Q: What surface of the target does this binder cover?

A: The target is RelE, a bacterial toxin that cleaves mRNA. The binder, a nanobody, covers RelE's N-terminal strand, part of a neighbouring strand and the helices alongside. Every structure and every statement about binding here comes from computation, with nothing measured.

Q: These are the sequences, each numbered straight through without antibody-specific numbering.

Target: MSYELAFYPSAQREWDKLDNSIKQQFKNVLARRLENPRVPSAALHNMPDCYKIKLRRAGYRLVYHVDDNVIVVSVISVGKRERNAVYDTAQNRLHNDE

Starting nanobody: QVQLVESGGGLVQAGDSLRLSCAASGRGFNINVMGWFRQAPGKERERVASIRWLDDKTDYADSVKGRFTISRDNAKRTLYLQMNTLKPEDTAVYYCAARELREWLYWGQGTQVTVSS

Here is the predicted structure of the unmutated complex.
Amino acid sequence: MSYELAFYPSAQREWDKLDNSIKQQFKNVLARRLENPRVPSAALHNMPDCYKIKLRRAGYRLVYHVDDNVIVVSVISVGKRERNAVYDTAQNRLHNDE
Amino acid sequence: QVQLVESGGGLVQAGDSLRLSCAASGRGFNINVMGWFRQAPGKERERVASIRWLDDKTDYADSVKGRFTISRDNAKRTLYLQMNTLKPEDTAVYYCAARELREWLYWGQGTQVTVSS
């Protein structure tokens, strides 16, 4: 069953700032994740139902949340890896719905 | 709020081609799929074609497969429906629609397509 994709408003703004090549790399992974979004190796154990996508060579990370009730994957944050900023931001936004 | 405005409808003869356009404006978040629907008098509205934002995956009703092509231009925020080999059965009001989180929430006012034999 294919999940639908959503962005938190703040995550949409971060996404809009990405180079097209980075966007395309994330789109390729997201298309696969929407078919089976709960990937154990990508789980964030401090954030229930949340998972990561890492673009290792580019140094970018994306965090998403899985809601099985409405069958939606929501991007919470995306950005370059700098001292766990992407993960901390996602945790704050998940609680504040931002 | 997304506003959708269709254009390009008209009266054509069977076998002709016609291209519909849908201009999108306003603030739209989480629009995952856009599509074209049609409704003939006395019939229920039916999906004709759709395209997914993430990877441009398309889907078509069996009745138009091979004759109609959906496409989009992100820079112009425009959705297209190229309709080839039109038949009288294609006569309907055509609606542009946008889907947000599994619901078709945004609709244009429609454009009439009439195909005479």

The first candidate combines R52S in CDR2 with R102G in CDR3. What do those arginines touch, and what happens?

A: R52 only grazes target S2 and E35. R102 lies against target E4 and I71, hydrogen-bonds to the backbones of S2 and I71, and bonds to E4 through its own backbone. Predicted affinity decreases sharply, and no reliable binding pose emerges. Losing R102's network is a plausible cause, but the two substitutions are not separated.

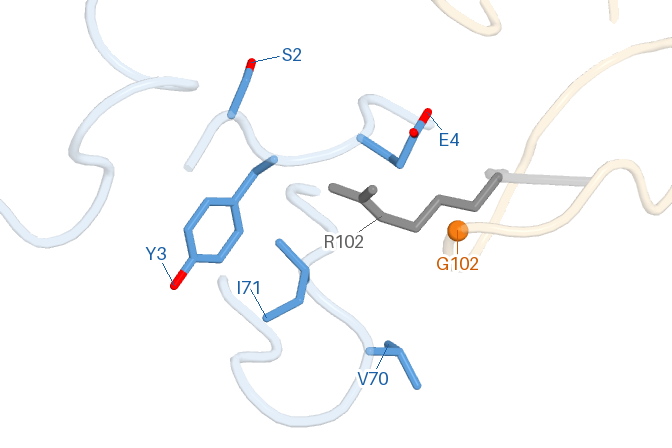
R102G near target S2, E4 and I71, with the old side chain gray, the new one orange and target residues blue. In every panel, a dashed line is a polar contact in that particular model; a bond that most other predictions lack is treated as absent in the text.

Q: What about R52Y with L54F, both in CDR2?

A: R52 sits at the margin, while L54 rests on target K27, L30, A31 and L34 along a helix. Computed binding goes far down, again without a dependable pose. Two aromatic rings may crowd this surface, though either could be responsible.

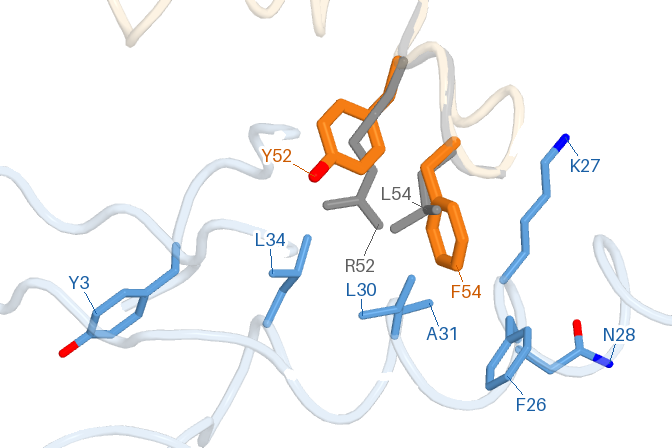
L54F and R52Y laid onto the starting pose, near target K27, L30, A31 and L34.

Q: And L101Y with R102N in CDR3?

A: L101 touches target V72, and R102 links S2, E4 and I71. Predicted binding is reduced. Y101 only brushes E4. N102 keeps its E4 contacts and bonds to the target's V70 backbone, but loses S2 and I71; binder N30 gains contact with target Q12. Asparagine is probably too short to span arginine's partners.

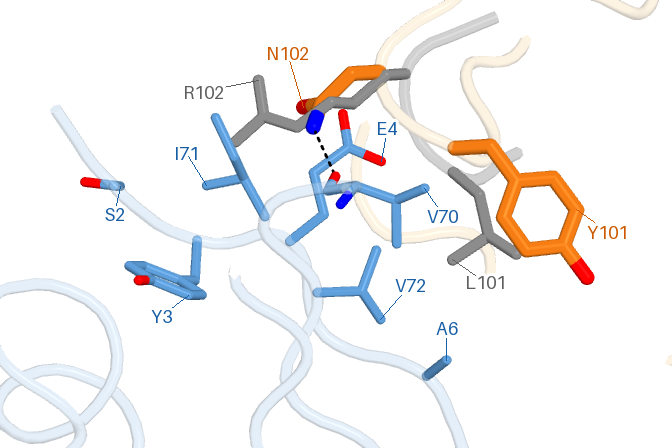
R102N and L101Y near target S2, E4, V70, I71 and V72.

Q: What does L54V do on its own?

A: It shortens the leucine that meets target K27, L30, A31 and L34. Predicted affinity increases, and this becomes the working design. V54 gives up L34 and picks up L5. Binder R52 now forms a salt bridge with target E35, and binder D55 meets A31. A compact hydrophobic residue seems to let CDR2 settle better against the helix.

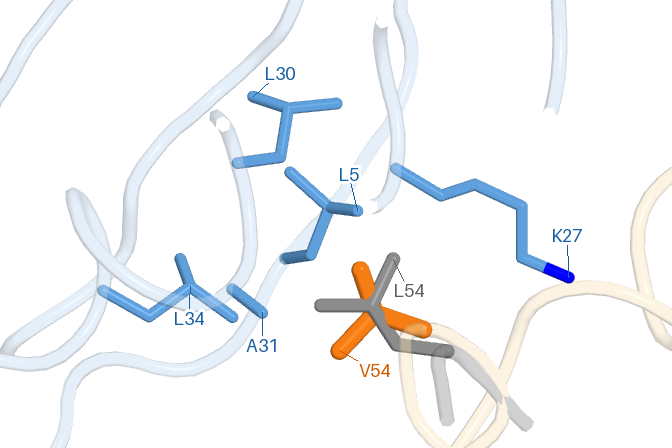
L54V among target L5, K27, L30, A31 and L34.

Q: How does V54D with L101M fare?

A: V54 occupies the largely nonpolar patch at target L5, K27, L30 and A31, and L101 touches V72. The pair is strongly disfavored by the calculation, which cannot place the binder with confidence. Burying aspartate's charge is the likelier problem, although methionine's share is unknown.

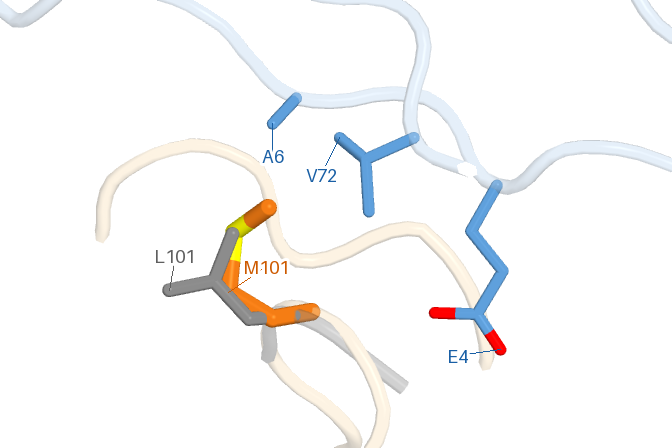
L101M laid onto the working design's pose, near target E4, A6 and V72.

Q: What happens with N32A in CDR1?

A: N32 has only a glancing contact with target L5. Predicted affinity is higher, so A32 joins V54 in the working design. Alanine lightly touches E4 and L5, which hardly explains the gain. Removing a polar group that lacks a partner may help.

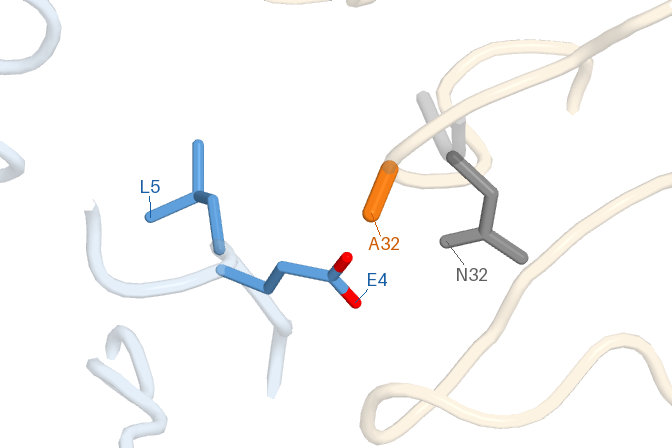
N32A beside target E4 and L5.

Q: And R102A?

A: Here R102 bonds to the target's S2 backbone and lies along E4, I71 and V72, with its own backbone bonded to E4. Computed binding goes down steeply. A102 retains only that backbone bond, and binder L101 loses V72. The long side chain apparently both makes contacts and holds its neighbour in place.

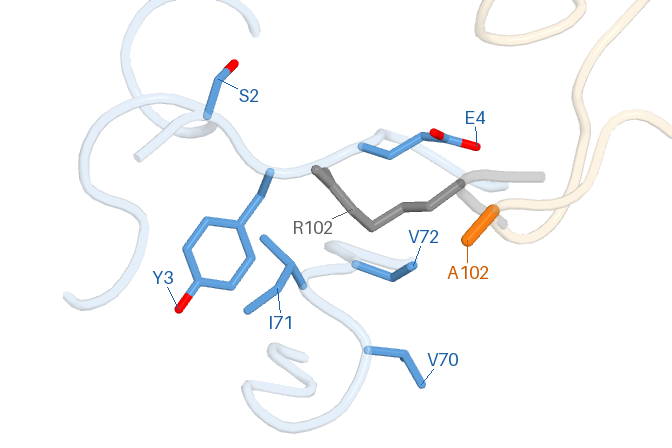
R102A near target S2, E4, I71 and V72.

Q: What comes of G28K with N30M in CDR1?

A: G28 has no lasting contact, and N30 in the working design hydrogen-bonds to target Q12. Predicted binding is improved, and both substitutions are carried forward. K28 just reaches Q12. M30 lies across target L5, A6 and F7 and bonds to Q12 through its backbone. Binder F29 gains contact with target P9, and L101 gains a backbone bond to E4. Covering the nonpolar stretch of strand plausibly helps, but neither substitution can take sole credit.

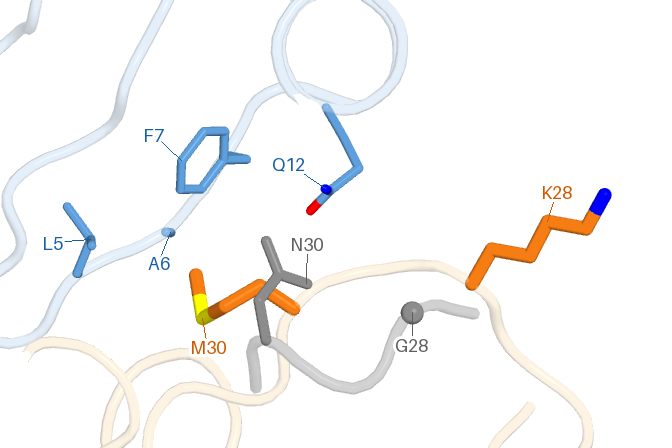
N30M and G28K near target L5, A6, F7 and Q12.

Q: What about R102G alone in this background?

A: R102 bonds to the target's S2 and I71 backbones and contacts E4, I71 and V72. Predicted affinity is much lower. Glycine keeps just the backbone bond to E4, while binder L101 loses both E4 and V72. As with alanine, this part of CDR3 seems to loosen without the arginine.

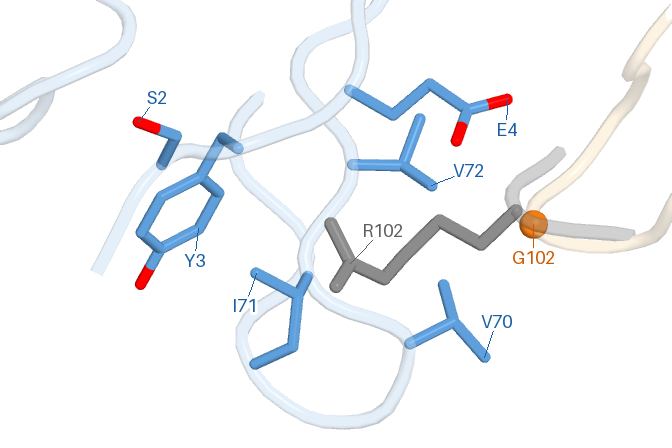
R102G beside target S2, E4, I71 and V72.

Q: How does M30V compare?

A: M30 covers target L5, A6 and F7, with a backbone bond to Q12. Predicted binding is essentially unchanged, and the working design keeps methionine. V30 touches F7 and Q12 instead. A smaller hydrophobic residue evidently serves too, so methionine's extra reach looks dispensable.

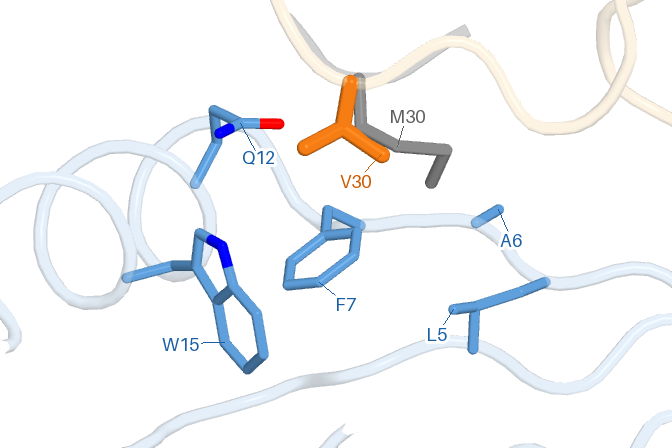
M30V near target L5, A6, F7 and Q12.

Q: And R99E in CDR3?

A: R99 rests against target E4 and forms a salt bridge with it. Predicted affinity decreases greatly. E99 puts a negative charge beside E4, presumably replacing attraction with repulsion. CDR1 is affected too: F29 loses target P9, and M30 loses L5 and its bond to Q12.

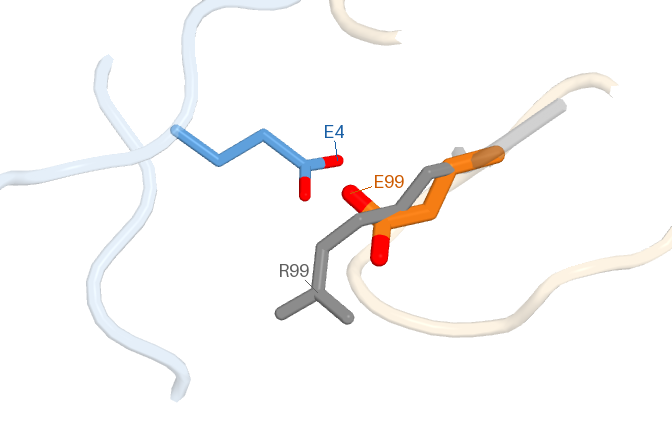
R99E next to target E4.

Q: What does D55I do in CDR2?

A: D55 touches target A31. The substitution is heavily disfavored by the calculation, leaving no trustworthy pose. That contact does not explain the result. Aspartate often supports tight turns that branched isoleucine suits poorly, so loop shape may be the reason.

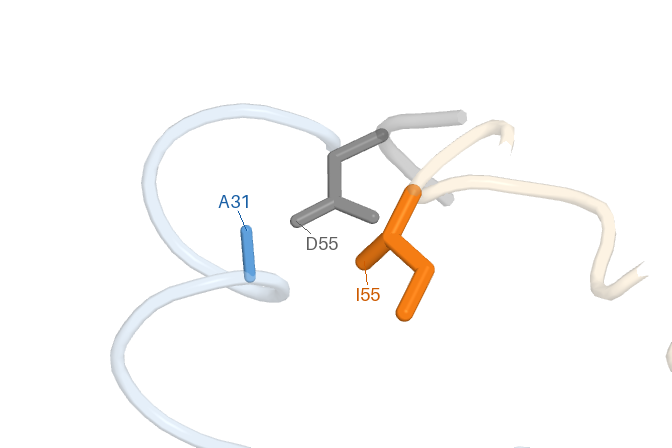
D55I next to target A31.

Q: What about R102S?

A: The arginine again ties together target S2, E4, I71 and V72. Computed binding goes down by a wide margin. S102 keeps only the backbone bond to E4, and binder L101 again loses E4 and V72. A short polar side chain appears unable to replace arginine's reach.

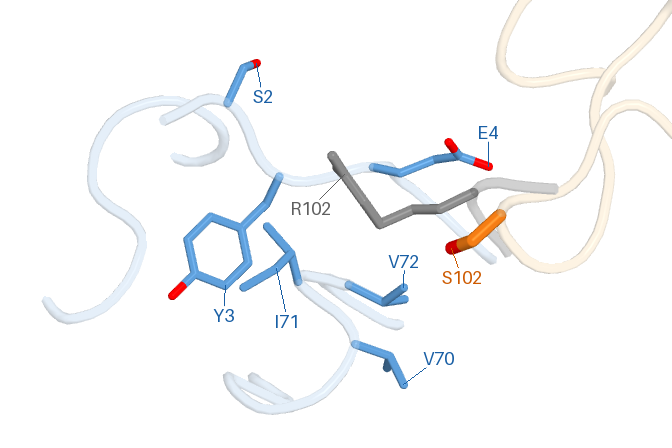
R102S near target S2, E4, I71 and V72.

Q: And V33I in CDR1 with V54P?

A: V33 skims target E4, and V54 contacts L5, K27, L30 and A31. Predicted binding is greatly reduced. I33 meets E4 more fully, while P54 keeps the helix contacts but loses L5. Binder A32 shifts from E4 to L5, M30 loses L5 and A6, and R102 gains a salt bridge to E4. Proline may distort CDR2, or isoleucine may displace CDR1; the contacts cannot decide between them.

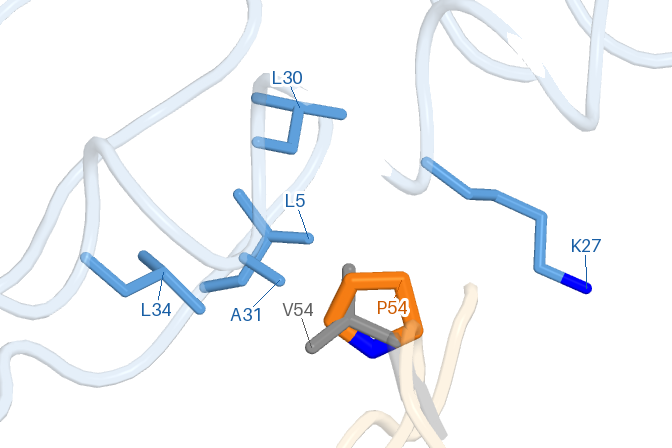
V54P among target L5, K27, L30, A31 and L34.

Q: What happens with K57P in CDR2?

A: K57 has no persistent contact with the target. Predicted affinity is far lower, and no convincing pose is found. Lost contacts cannot account for this. Proline restricts the backbone and lacks an amide hydrogen, so it may disrupt the structure supporting CDR2.

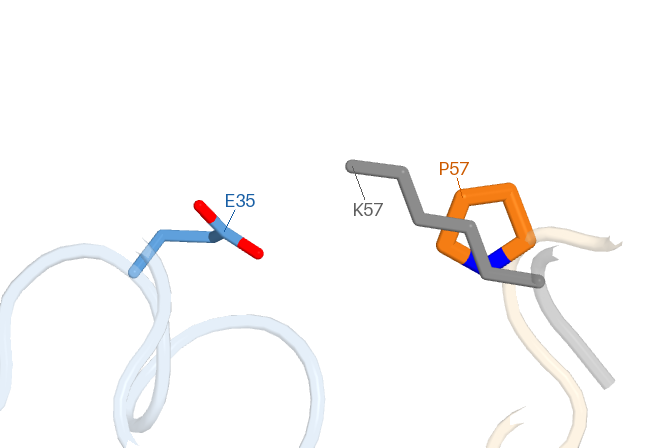
K57P near target E35.

Q: And L101Y by itself?

A: L101 touches target V72 and bonds to E4 through its backbone. Computed binding stays about level, so leucine remains. Y101 keeps both contacts and adds A6, while binder F29 loses P9. This tolerance suggests that R102N drove the earlier loss when the two were paired, although the background differed.

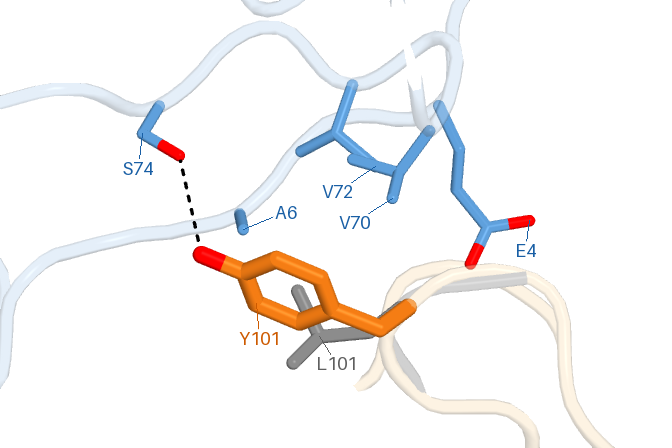
L101Y near target E4, A6 and V72.

Q: Which design is best overall?

A: The working design carrying G28K, N30M, N32A and L54V. Its predicted affinity is far higher than at the start, and its interface is modelled with confidence.

Final nanobody: QVQLVESGGGLVQAGDSLRLSCAASGRKFMIAVMGWFRQAPGKERERVASIRWVDDKTDYADSVKGRFTISRDNAKRTLYLQMNTLKPEDTAVYYCAARELREWLYWGQGTQVTVSS

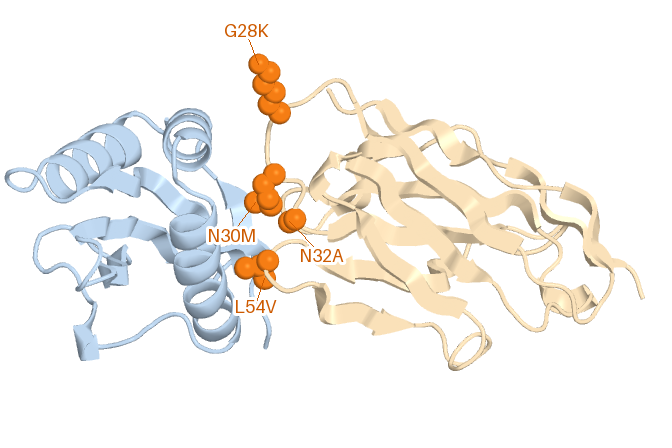
The final complex, with the target pale blue, the binder pale orange and side chains that differ from the start as orange spheres.

Q: So what does this target want from a binder?

A: The predictions favor arginines at binder positions 99 and 102, one pairing with target E4 and the other reaching the S2 and I71 backbones. Position 101 accepts leucine or tyrosine against V72. Against the helix, they favor compact valine at 54, with R52 paired to target E35 and D55 retained. Binder W53 contacts target L5, F7, W15 and K27, and F29 contacts P9 and Q12, though neither is varied. CDR1 does well with methionine or valine at 30, alongside K28, and with alanine at 32.

The predictions disfavor shortening R102, a negative charge at 99, isoleucine at 55 and proline at 57. Phenylalanine, aspartate and proline at 54 also look risky, though each appears only together with another substitution.